Substitutions in a minibinder against bacterial endonuclease IV

Target sequence: MLLGSHVSMSGKKMLEGSAIEAHEYGETTFMIYTGAPQNTRRKSIEDLNITKGHEVMEKYGLSNIVVHAPYIINIANTTKPETFNLGVDFLQQEIERTQAIGAKDIVLHPGAHVGAGVDAGINKIIEGLNEVLTNDNNVRIALETMAGKGTEIGSLV

Starting binder, 64 residues: GIGPSVALDDNGDLLYIEPDLQPKNYKDSDPNIEYYKVFDKNGKLVAVAEFDKKTKKIKLTEIK

Folding the sequences together gives this model.
């Protein structure tokens, strides 16, 4: 069983710094945002310092990185197609970053249905997830609820 | 929070972790230790985690 926390992924060290912080806490896994949690601005994959991050992980016995999508993403929005489309576009890129980092899982708070009702919001989330998930990766999307319990959703094969 | 927020089983699948806000059955509750419950996908309690606020160290105790 692996246990970890949210660690920082910032500055020049990026993933290397994340792995060092997790090791300092005595953790065996860790969760990251791939950049600042308040926005969707992200460095290119070559600037994530992945090789150095993996070297630290191997040295200290860390594994199974989990990525958390920024909480501002809303793919449950049935009334503003531009918000939905931006969310889908970002999540497609975030899946690529997650795969490049070597993480298997990305955690997503899917957002609010914005008054269209729970069933319509769920259907919109399913629509968005189907557009984001491809057979070309093994990244799974886990949905997080407000109570901290979620439903794990893997890649559609 | 600073405490534990991610847990995985031996198959690499996500578990559910939440703070234990009323840890009534812990023999010598230490005020510097925060307790967390870890559940599987069926809602079964499978572990307890301890977070030491002073050292920021975590400790996992699996429930057989």
């Amino acid at each position: 069983m692996l246990l970890g926390s949210h660690v920082s992924m910032s500055g020049k060290k990026m993933l290397e710094g994340s792995a060092i912080e997790a090791h300092e806490y005595g953790e065996t896994t860790f969760m990251i945002y791939t950049g600042a949690p308040q926005n969707t601005r992200r460095k290119s994959i070559e600037d994530l310092n992945i090789t150095k991050g993996h070297e630290v992980m191997e040295k200290y016995g860390l594994s199974n990185i989990v990525v958390h999508a920024p909480y501002i993403i809303n793919i449950a929005n049935t009334t503003k197609p531009e918000t939905f489309n931006l969310g889908v576009d970002f999540l497609q890129q975030e899946i690529e970053r997650t795969q490049a980092i070597g993480a298997k899982d990305i955690v997503l708070h899917p957002g609010a249905h914005v008054g269209a009702g729970v069933d319509a919001g769920i259907n919109k989330i399913i629509e968005g997830l189907n557009e984001v998930l491809t057979n070309d990766n093994n990244v799974r999307i886990a949905l997080e609820t407000m109570a901290g319990k979620g439903t794990e959703i893997g890649s559609l094969v | 929070g600073i405490g534990p927020s991610v847990a995985l089983d031996d198959n690499g699948d996500l578990l559910y972790i939440e703070p234990d806000l009323q840890p009534k059955n812990y023999k010598d509750s230490d005020p510097n230790i925060e307790y967390y419950k870890v559940f599987d996908k069926n809602g079964k309690l499978v572990a307890v985690a301890e977070f030491d606020k002073k050292t920021k160290k975590i400790k996992l105790t699996e429930i057989k």

The site centred on the target's N-terminal segment, Met1 to His6. The binder's first strand paired with it through backbone hydrogen bonds, while its fifth strand lay against the target's Met1, Leu3, Glu24, Tyr25 and Glu27. A binder loop reached across to the target's Asp105 and Arg140. All structures and outcomes here came from prediction, and none was measured at the bench. Each trial altered binder residues in the template, meaning the best design up to that point.

1. Lysine 56 to phenylalanine was expected to reduce affinity. The ring lay against the target's Tyr25, as the lysine had from this position in the fifth strand, but found no new partner. Elsewhere, the binder's Leu8 lost contact with the target's Val66. The starting design remained the template.

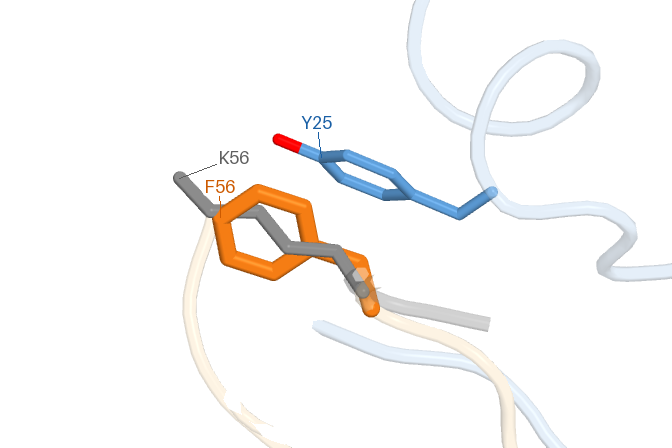
Lysine 56 to phenylalanine beside the target's Tyr25, with the old side chain gray, the new one orange and target residues blue. The close-ups each come from a single predicted structure, whose polar contacts are dashed; the text counts only contacts that most of the models share.

2. Glycine 12 to alanine left predicted affinity essentially unchanged, and the template stayed. This loop residue hydrogen-bonded to the target's Arg140 through its backbone, and the added methyl group preserved that bond. The binder's Leu8 again parted from the target's Val66, so that contact evidently mattered little.

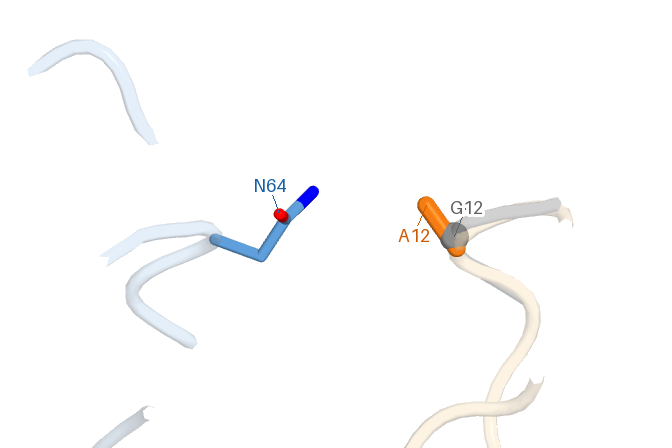
Glycine 12 to alanine, with the target's Asn64.

3. Proline 4 to arginine, together with glutamate 62 to methionine, gave a large predicted loss and was dropped. In the template, the proline had rested on the target's Leu3 and the glutamate on its Met1. The variant could not be placed reliably, and the damage could not be assigned to either substitution alone.

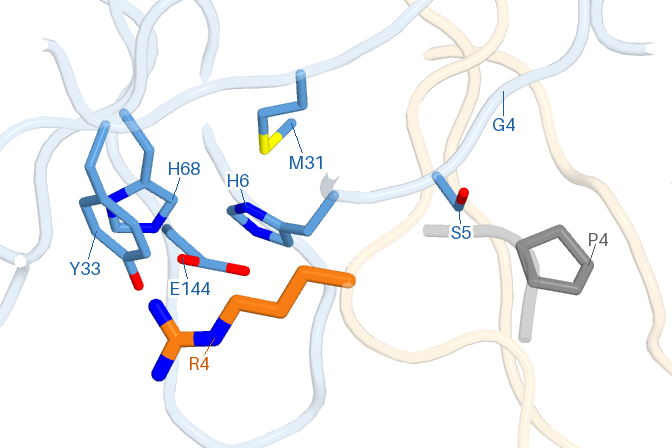
Proline 4 to arginine, laid onto the template's pose, with the target's Gly4, Ser5, His6, Met31, Tyr33, His68 and Glu144.

4. Glutamate 62 to aspartate was disfavored by the calculation and discarded. One methylene shorter, this fifth-strand side chain only grazed the target's Met1, which also exchanged the binder's Val46 for Val38 as a partner. The binder's Lys56 lost the target's Tyr25, and Lys57 lost its hydrogen bond to the backbone of the target's Glu24.

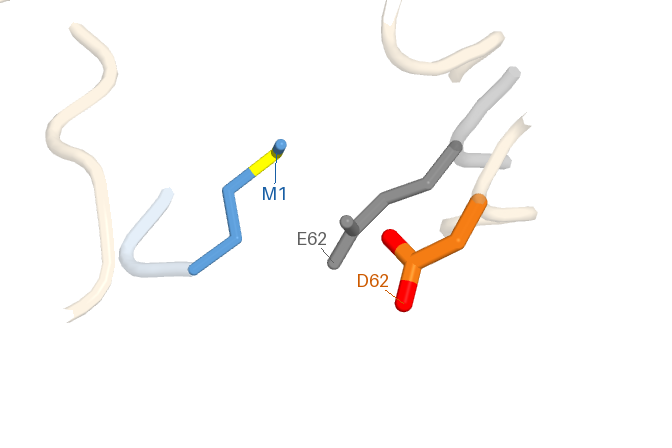
Glutamate 62 to aspartate, with the target's Met1.

5. Leucine 15 to tyrosine was expected to reduce affinity sharply, and was not kept. The leucine, in a loop, had been one of several binder side chains gathered around the target's Met1. No dependable binding mode emerged with tyrosine, perhaps because that cluster could not accommodate a long, rigid ring with a polar tip.

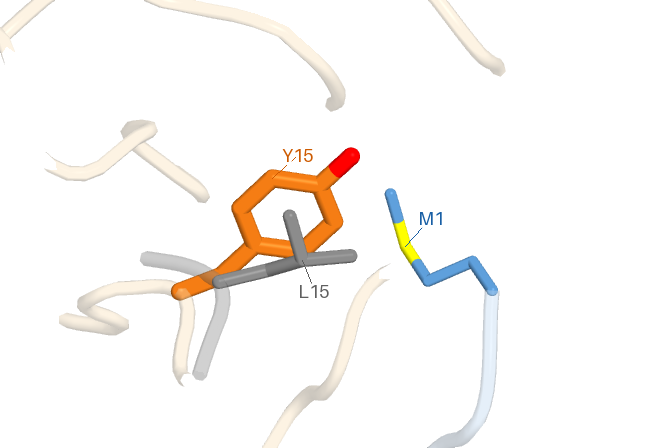
Leucine 15 to tyrosine, with the target's Met1.

6. Glycine 12 to serine, with tyrosine 16 to phenylalanine, produced a predicted loss, so the template held. The serine retained the backbone bond to the target's Arg140 and added a hydrogen bond to its Asn64. The phenylalanine, in the second strand, touched the target's Gly150, where the tyrosine had lacked a steady partner. Only the dispensable contact between binder Leu8 and target Val66 disappeared, leaving the result unexplained.

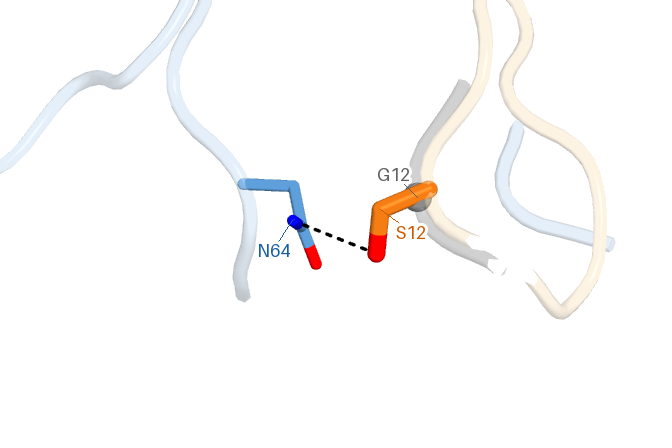
Glycine 12 to serine, with the target's Asn64.

7. Leucine 8 to isoleucine was expected to enhance affinity, and this variant became the template. The first-strand residue kept its backbone pairing with the target's Leu2 and its packing against Leu2, Thr29 and Asn64, while giving up Val66. Since no contact was added, the benefit may have come from the preference of β-branched residues for strand geometry.

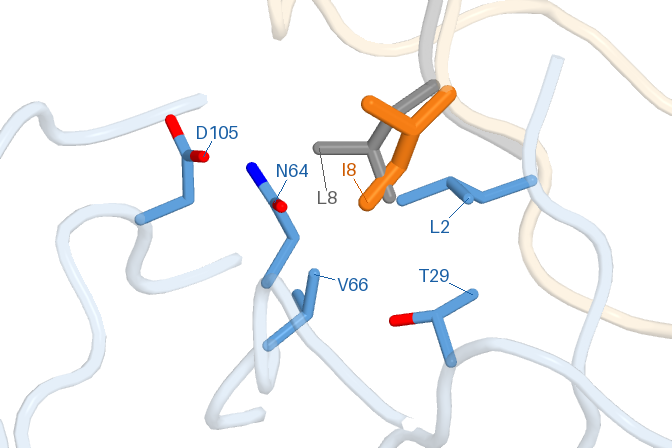
Leucine 8 to isoleucine, with the target's Leu2, Thr29, Asn64, Val66 and Asp105.

8. Glycine 3 to proline, combined with isoleucine 8 to leucine, was disfavored by the calculation and set aside. Position 3, in the N-terminal loop, still only brushed the target's Ser5, and position 8 kept the same partners. The result agreed with the preference for isoleucine in trial 7, although the proline could also have contributed.

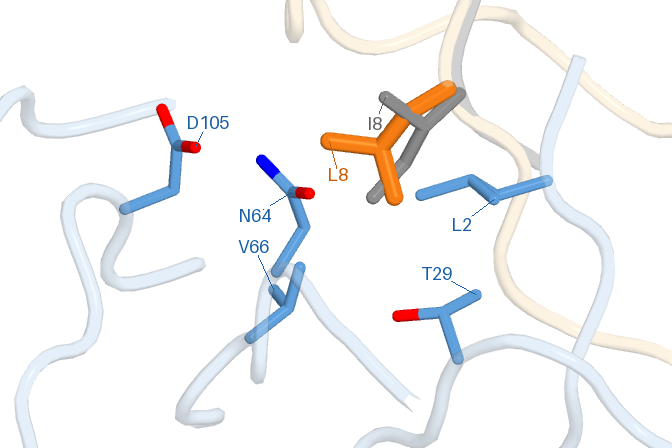
Isoleucine 8 to leucine, with the target's Leu2, Thr29, Asn64, Val66 and Asp105.

9. Alanine 7 to methionine brought a large predicted loss, leaving the template as it was. The alanine had made only glancing contact with the target's Leu2 and Leu3, yet the methionine variant had no trustworthy placement. Lying within the paired strand, this position probably had little room for a long side chain.

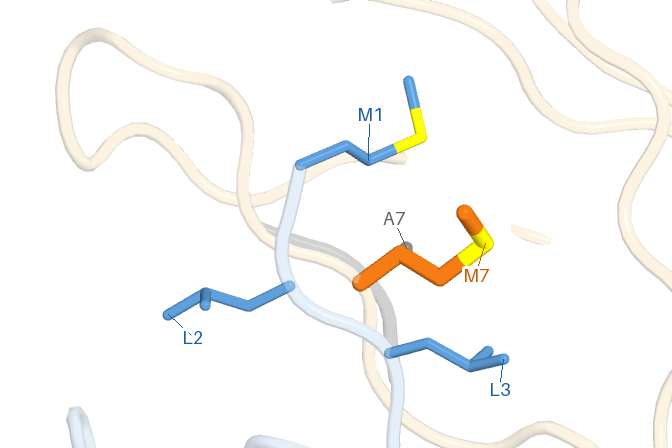
Alanine 7 to methionine, with the target's Met1, Leu2 and Leu3.

10. Glutamate 62 to aspartate, now on the Ile8 template, was again expected to reduce affinity and again rejected. This time the only contact to change was the weakened one with the target's Met1. Both residues carry the same charge, so the glutamate's extra reach seemed to be what counted.

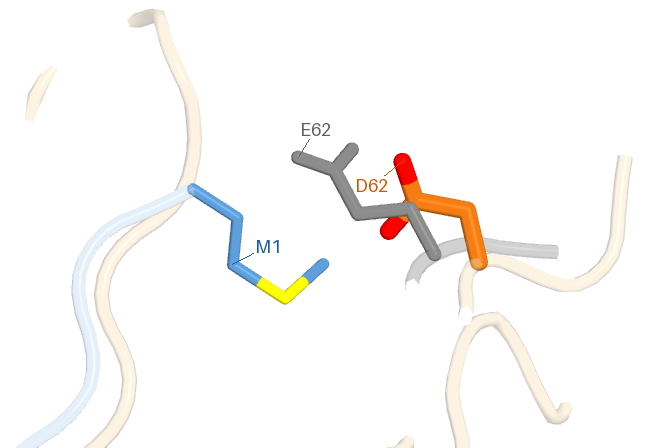
Glutamate 62 to aspartate on the Ile8 template, with the target's Met1.

11. Glycine 1 to tyrosine gave a predicted loss and was not retained. The terminal glycine had scarcely reached the target's His6, whereas the tyrosine packed against its Ser5 and Tyr25 and hydrogen-bonded to its Glu27. The binder's Val6 also picked up the target's Ser5. These additions offered no explanation for the outcome.

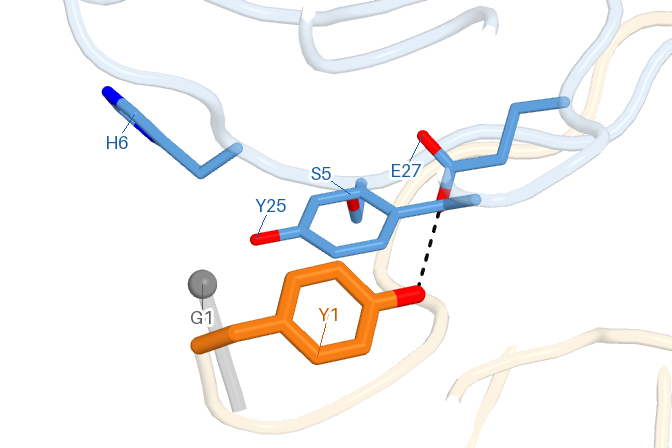
Glycine 1 to tyrosine, with the target's Ser5, His6, Tyr25 and Glu27.

12. Valine 6 to tyrosine was strongly disfavored by the calculation and abandoned. The valine had paired its backbone with the target's Gly4 and tucked its side chain against Phe30, Met31 and Val66. With tyrosine, the complex could not be modelled convincingly, suggesting that this hydrophobic pocket was too small for the ring.

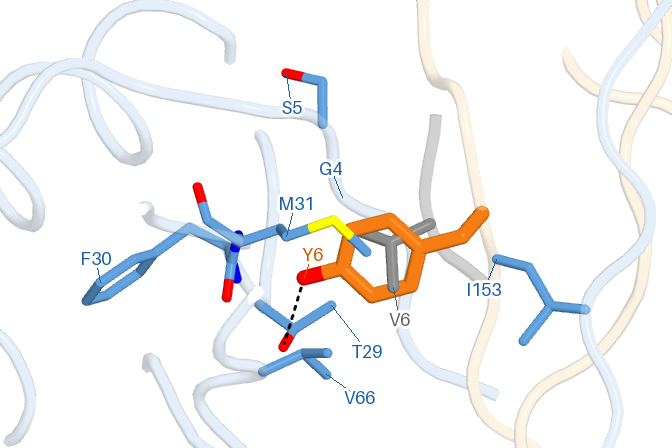
Valine 6 to tyrosine, with the target's Gly4, Ser5, Thr29, Phe30, Met31, Val66 and Ile153.

13. Proline 4 to glutamate caused a large predicted loss, and the template stood. Instead of resting on the target's Leu3, this loop residue hydrogen-bonded to its His6 backbone and Tyr71, and brought a negative charge close to its Glu144. The binder's Ser5 lost its bonds to the target's Gly4 and His6, and binder Glu62 left target Met1. Charge repulsion and disturbed strand pairing probably both contributed.

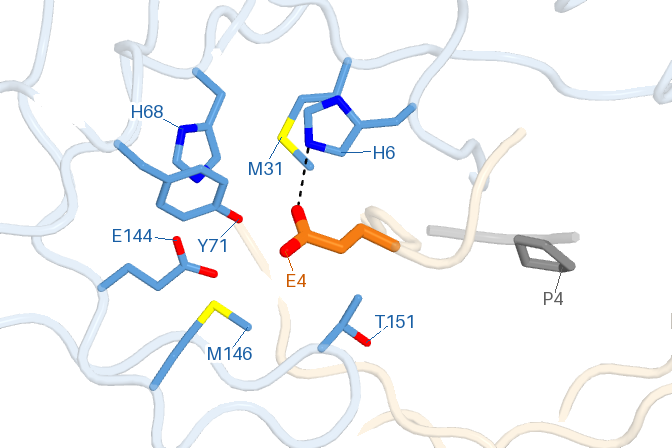
Proline 4 to glutamate, the old binder laid onto the new pose, with the target's His6, Met31, His68, Tyr71, Glu144, Met146 and Thr151.

14. Isoleucine 8 to valine, alongside isoleucine 58 to leucine, was expected to reduce affinity, and neither was adopted. The shorter valine no longer reached the target's Thr29. In the fifth strand, the leucine kept the target's Leu3 and Glu27 but traded Gly26 for Gly4. Either lost reach at position 8 or lost β-branching at 58 could have been responsible.

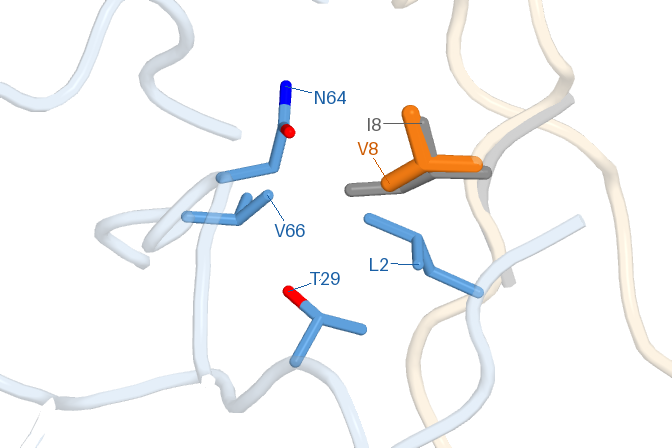
Isoleucine 8 to valine, with the target's Leu2, Thr29, Asn64 and Val66.

15. Isoleucine 2 to proline, with serine 5 to asparagine, gave a predicted gain, and both entered the template. The asparagine preserved the serine's hydrogen bonds to the backbone of the target's Gly4 and His6, and also packed against the target's Ser5. The proline skimmed that same serine, where the isoleucine had made no lasting contact. Binder Val6 gained target Thr29, and binder Lys57 gained target Tyr25. Better packing or a stiffer N-terminus may have helped, but the two substitutions were never separated.

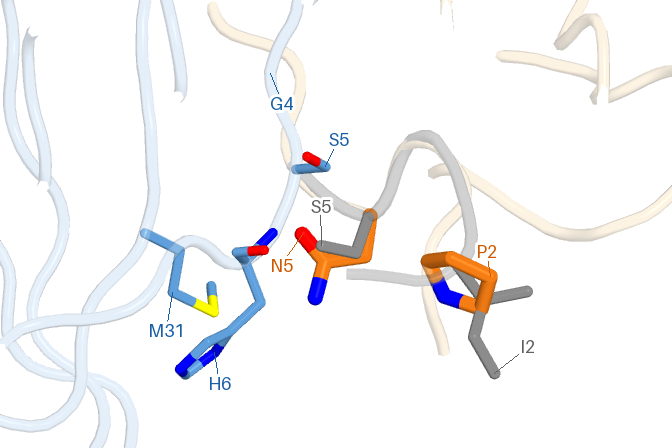
Serine 5 to asparagine and isoleucine 2 to proline, with the target's Gly4, Ser5, His6 and Met31.

16. Isoleucine 58 to valine was favored by the calculation and carried forward. The valine gave up the target's Gly26 but kept the packing against Leu3 and Glu27, as well as a backbone hydrogen bond with Tyr25 that the template had by then acquired. Elsewhere, binder Tyr16 met target Gly150, while binder Val6 lost target Thr29. A smaller, still β-branched residue may have let the binder settle more comfortably.

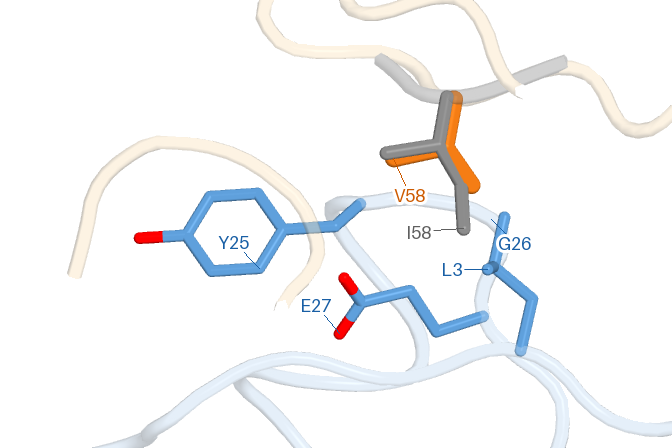
Isoleucine 58 to valine, with the target's Leu3, Tyr25, Gly26 and Glu27.

17. Glycine 3 to histidine made no appreciable difference to predicted affinity, so the template was kept. Like the glycine, the histidine made only marginal contact with the target's Ser5, and the target's Tyr25 simply exchanged the binder's Lys56 for Pro2. This loop position appeared to be peripheral.

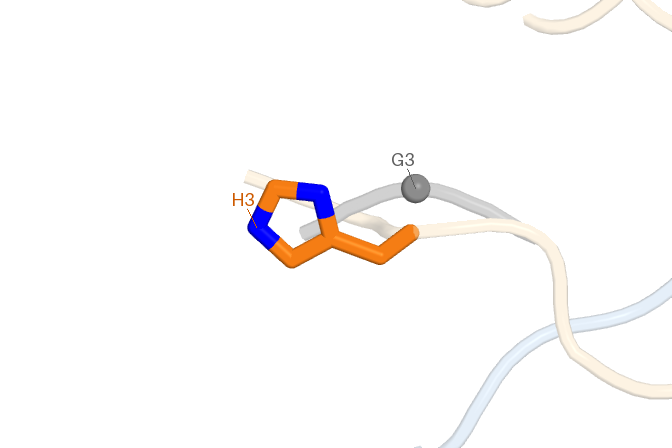
Close-up of glycine 3 to histidine, with no target residue near enough to be drawn.

The best design was the template from trial 16, carrying Pro2, Asn5, Ile8 and Val58. It showed a large predicted gain over the starting binder, and its interface was modelled with confidence.

Final sequence: GPGPNVAIDDNGDLLYIEPDLQPKNYKDSDPNIEYYKVFDKNGKLVAVAEFDKKTKKVKLTEIK

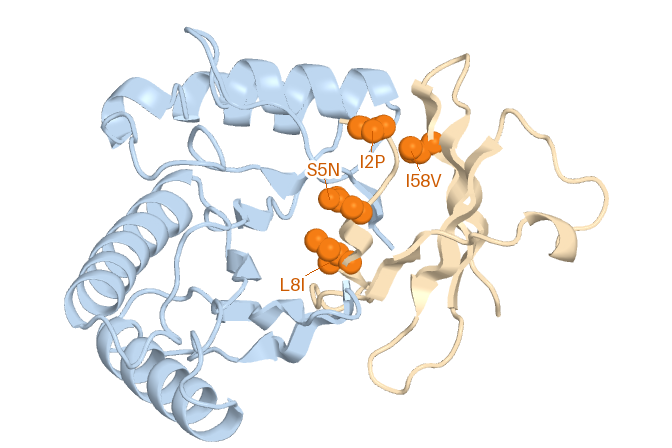
The final complex, with the target pale blue, the binder pale orange and side chains that differ from the start as orange spheres.

The predictions favored a binder that paired its first strand with the target's Leu2 to His6, using closely fitting side chains. That meant valine at binder position 6 for the pocket of the target's Phe30, Met31 and Val66, a small residue at 7, and isoleucine at 8 against the target's Leu2 and Thr29. Proline at 4 was preferred, as was asparagine at 5 when accompanied by proline at 2.

Around the target's Met1 and Leu3, the favored design placed aliphatic binder residues, including Leu15, Val46, the compact Val58 and Leu60, along with a glutamate at 62 long enough to reach the methionine. At the edges, binder Lys56 and Lys57 met the target's Tyr25, binder Asp13 formed a salt bridge with its Arg140, and binder Tyr16 lay against its Lys149 and Gly150.

The calculations argued against bulk at binder positions 6, 7 and 15, aromatic rings at 1 and 56, a shorter side chain at 62, and a negative charge at 4 near the target's Glu144. Added contacts alone were a poor guide, since the favored substitutions were modest changes that preserved the backbone pairing.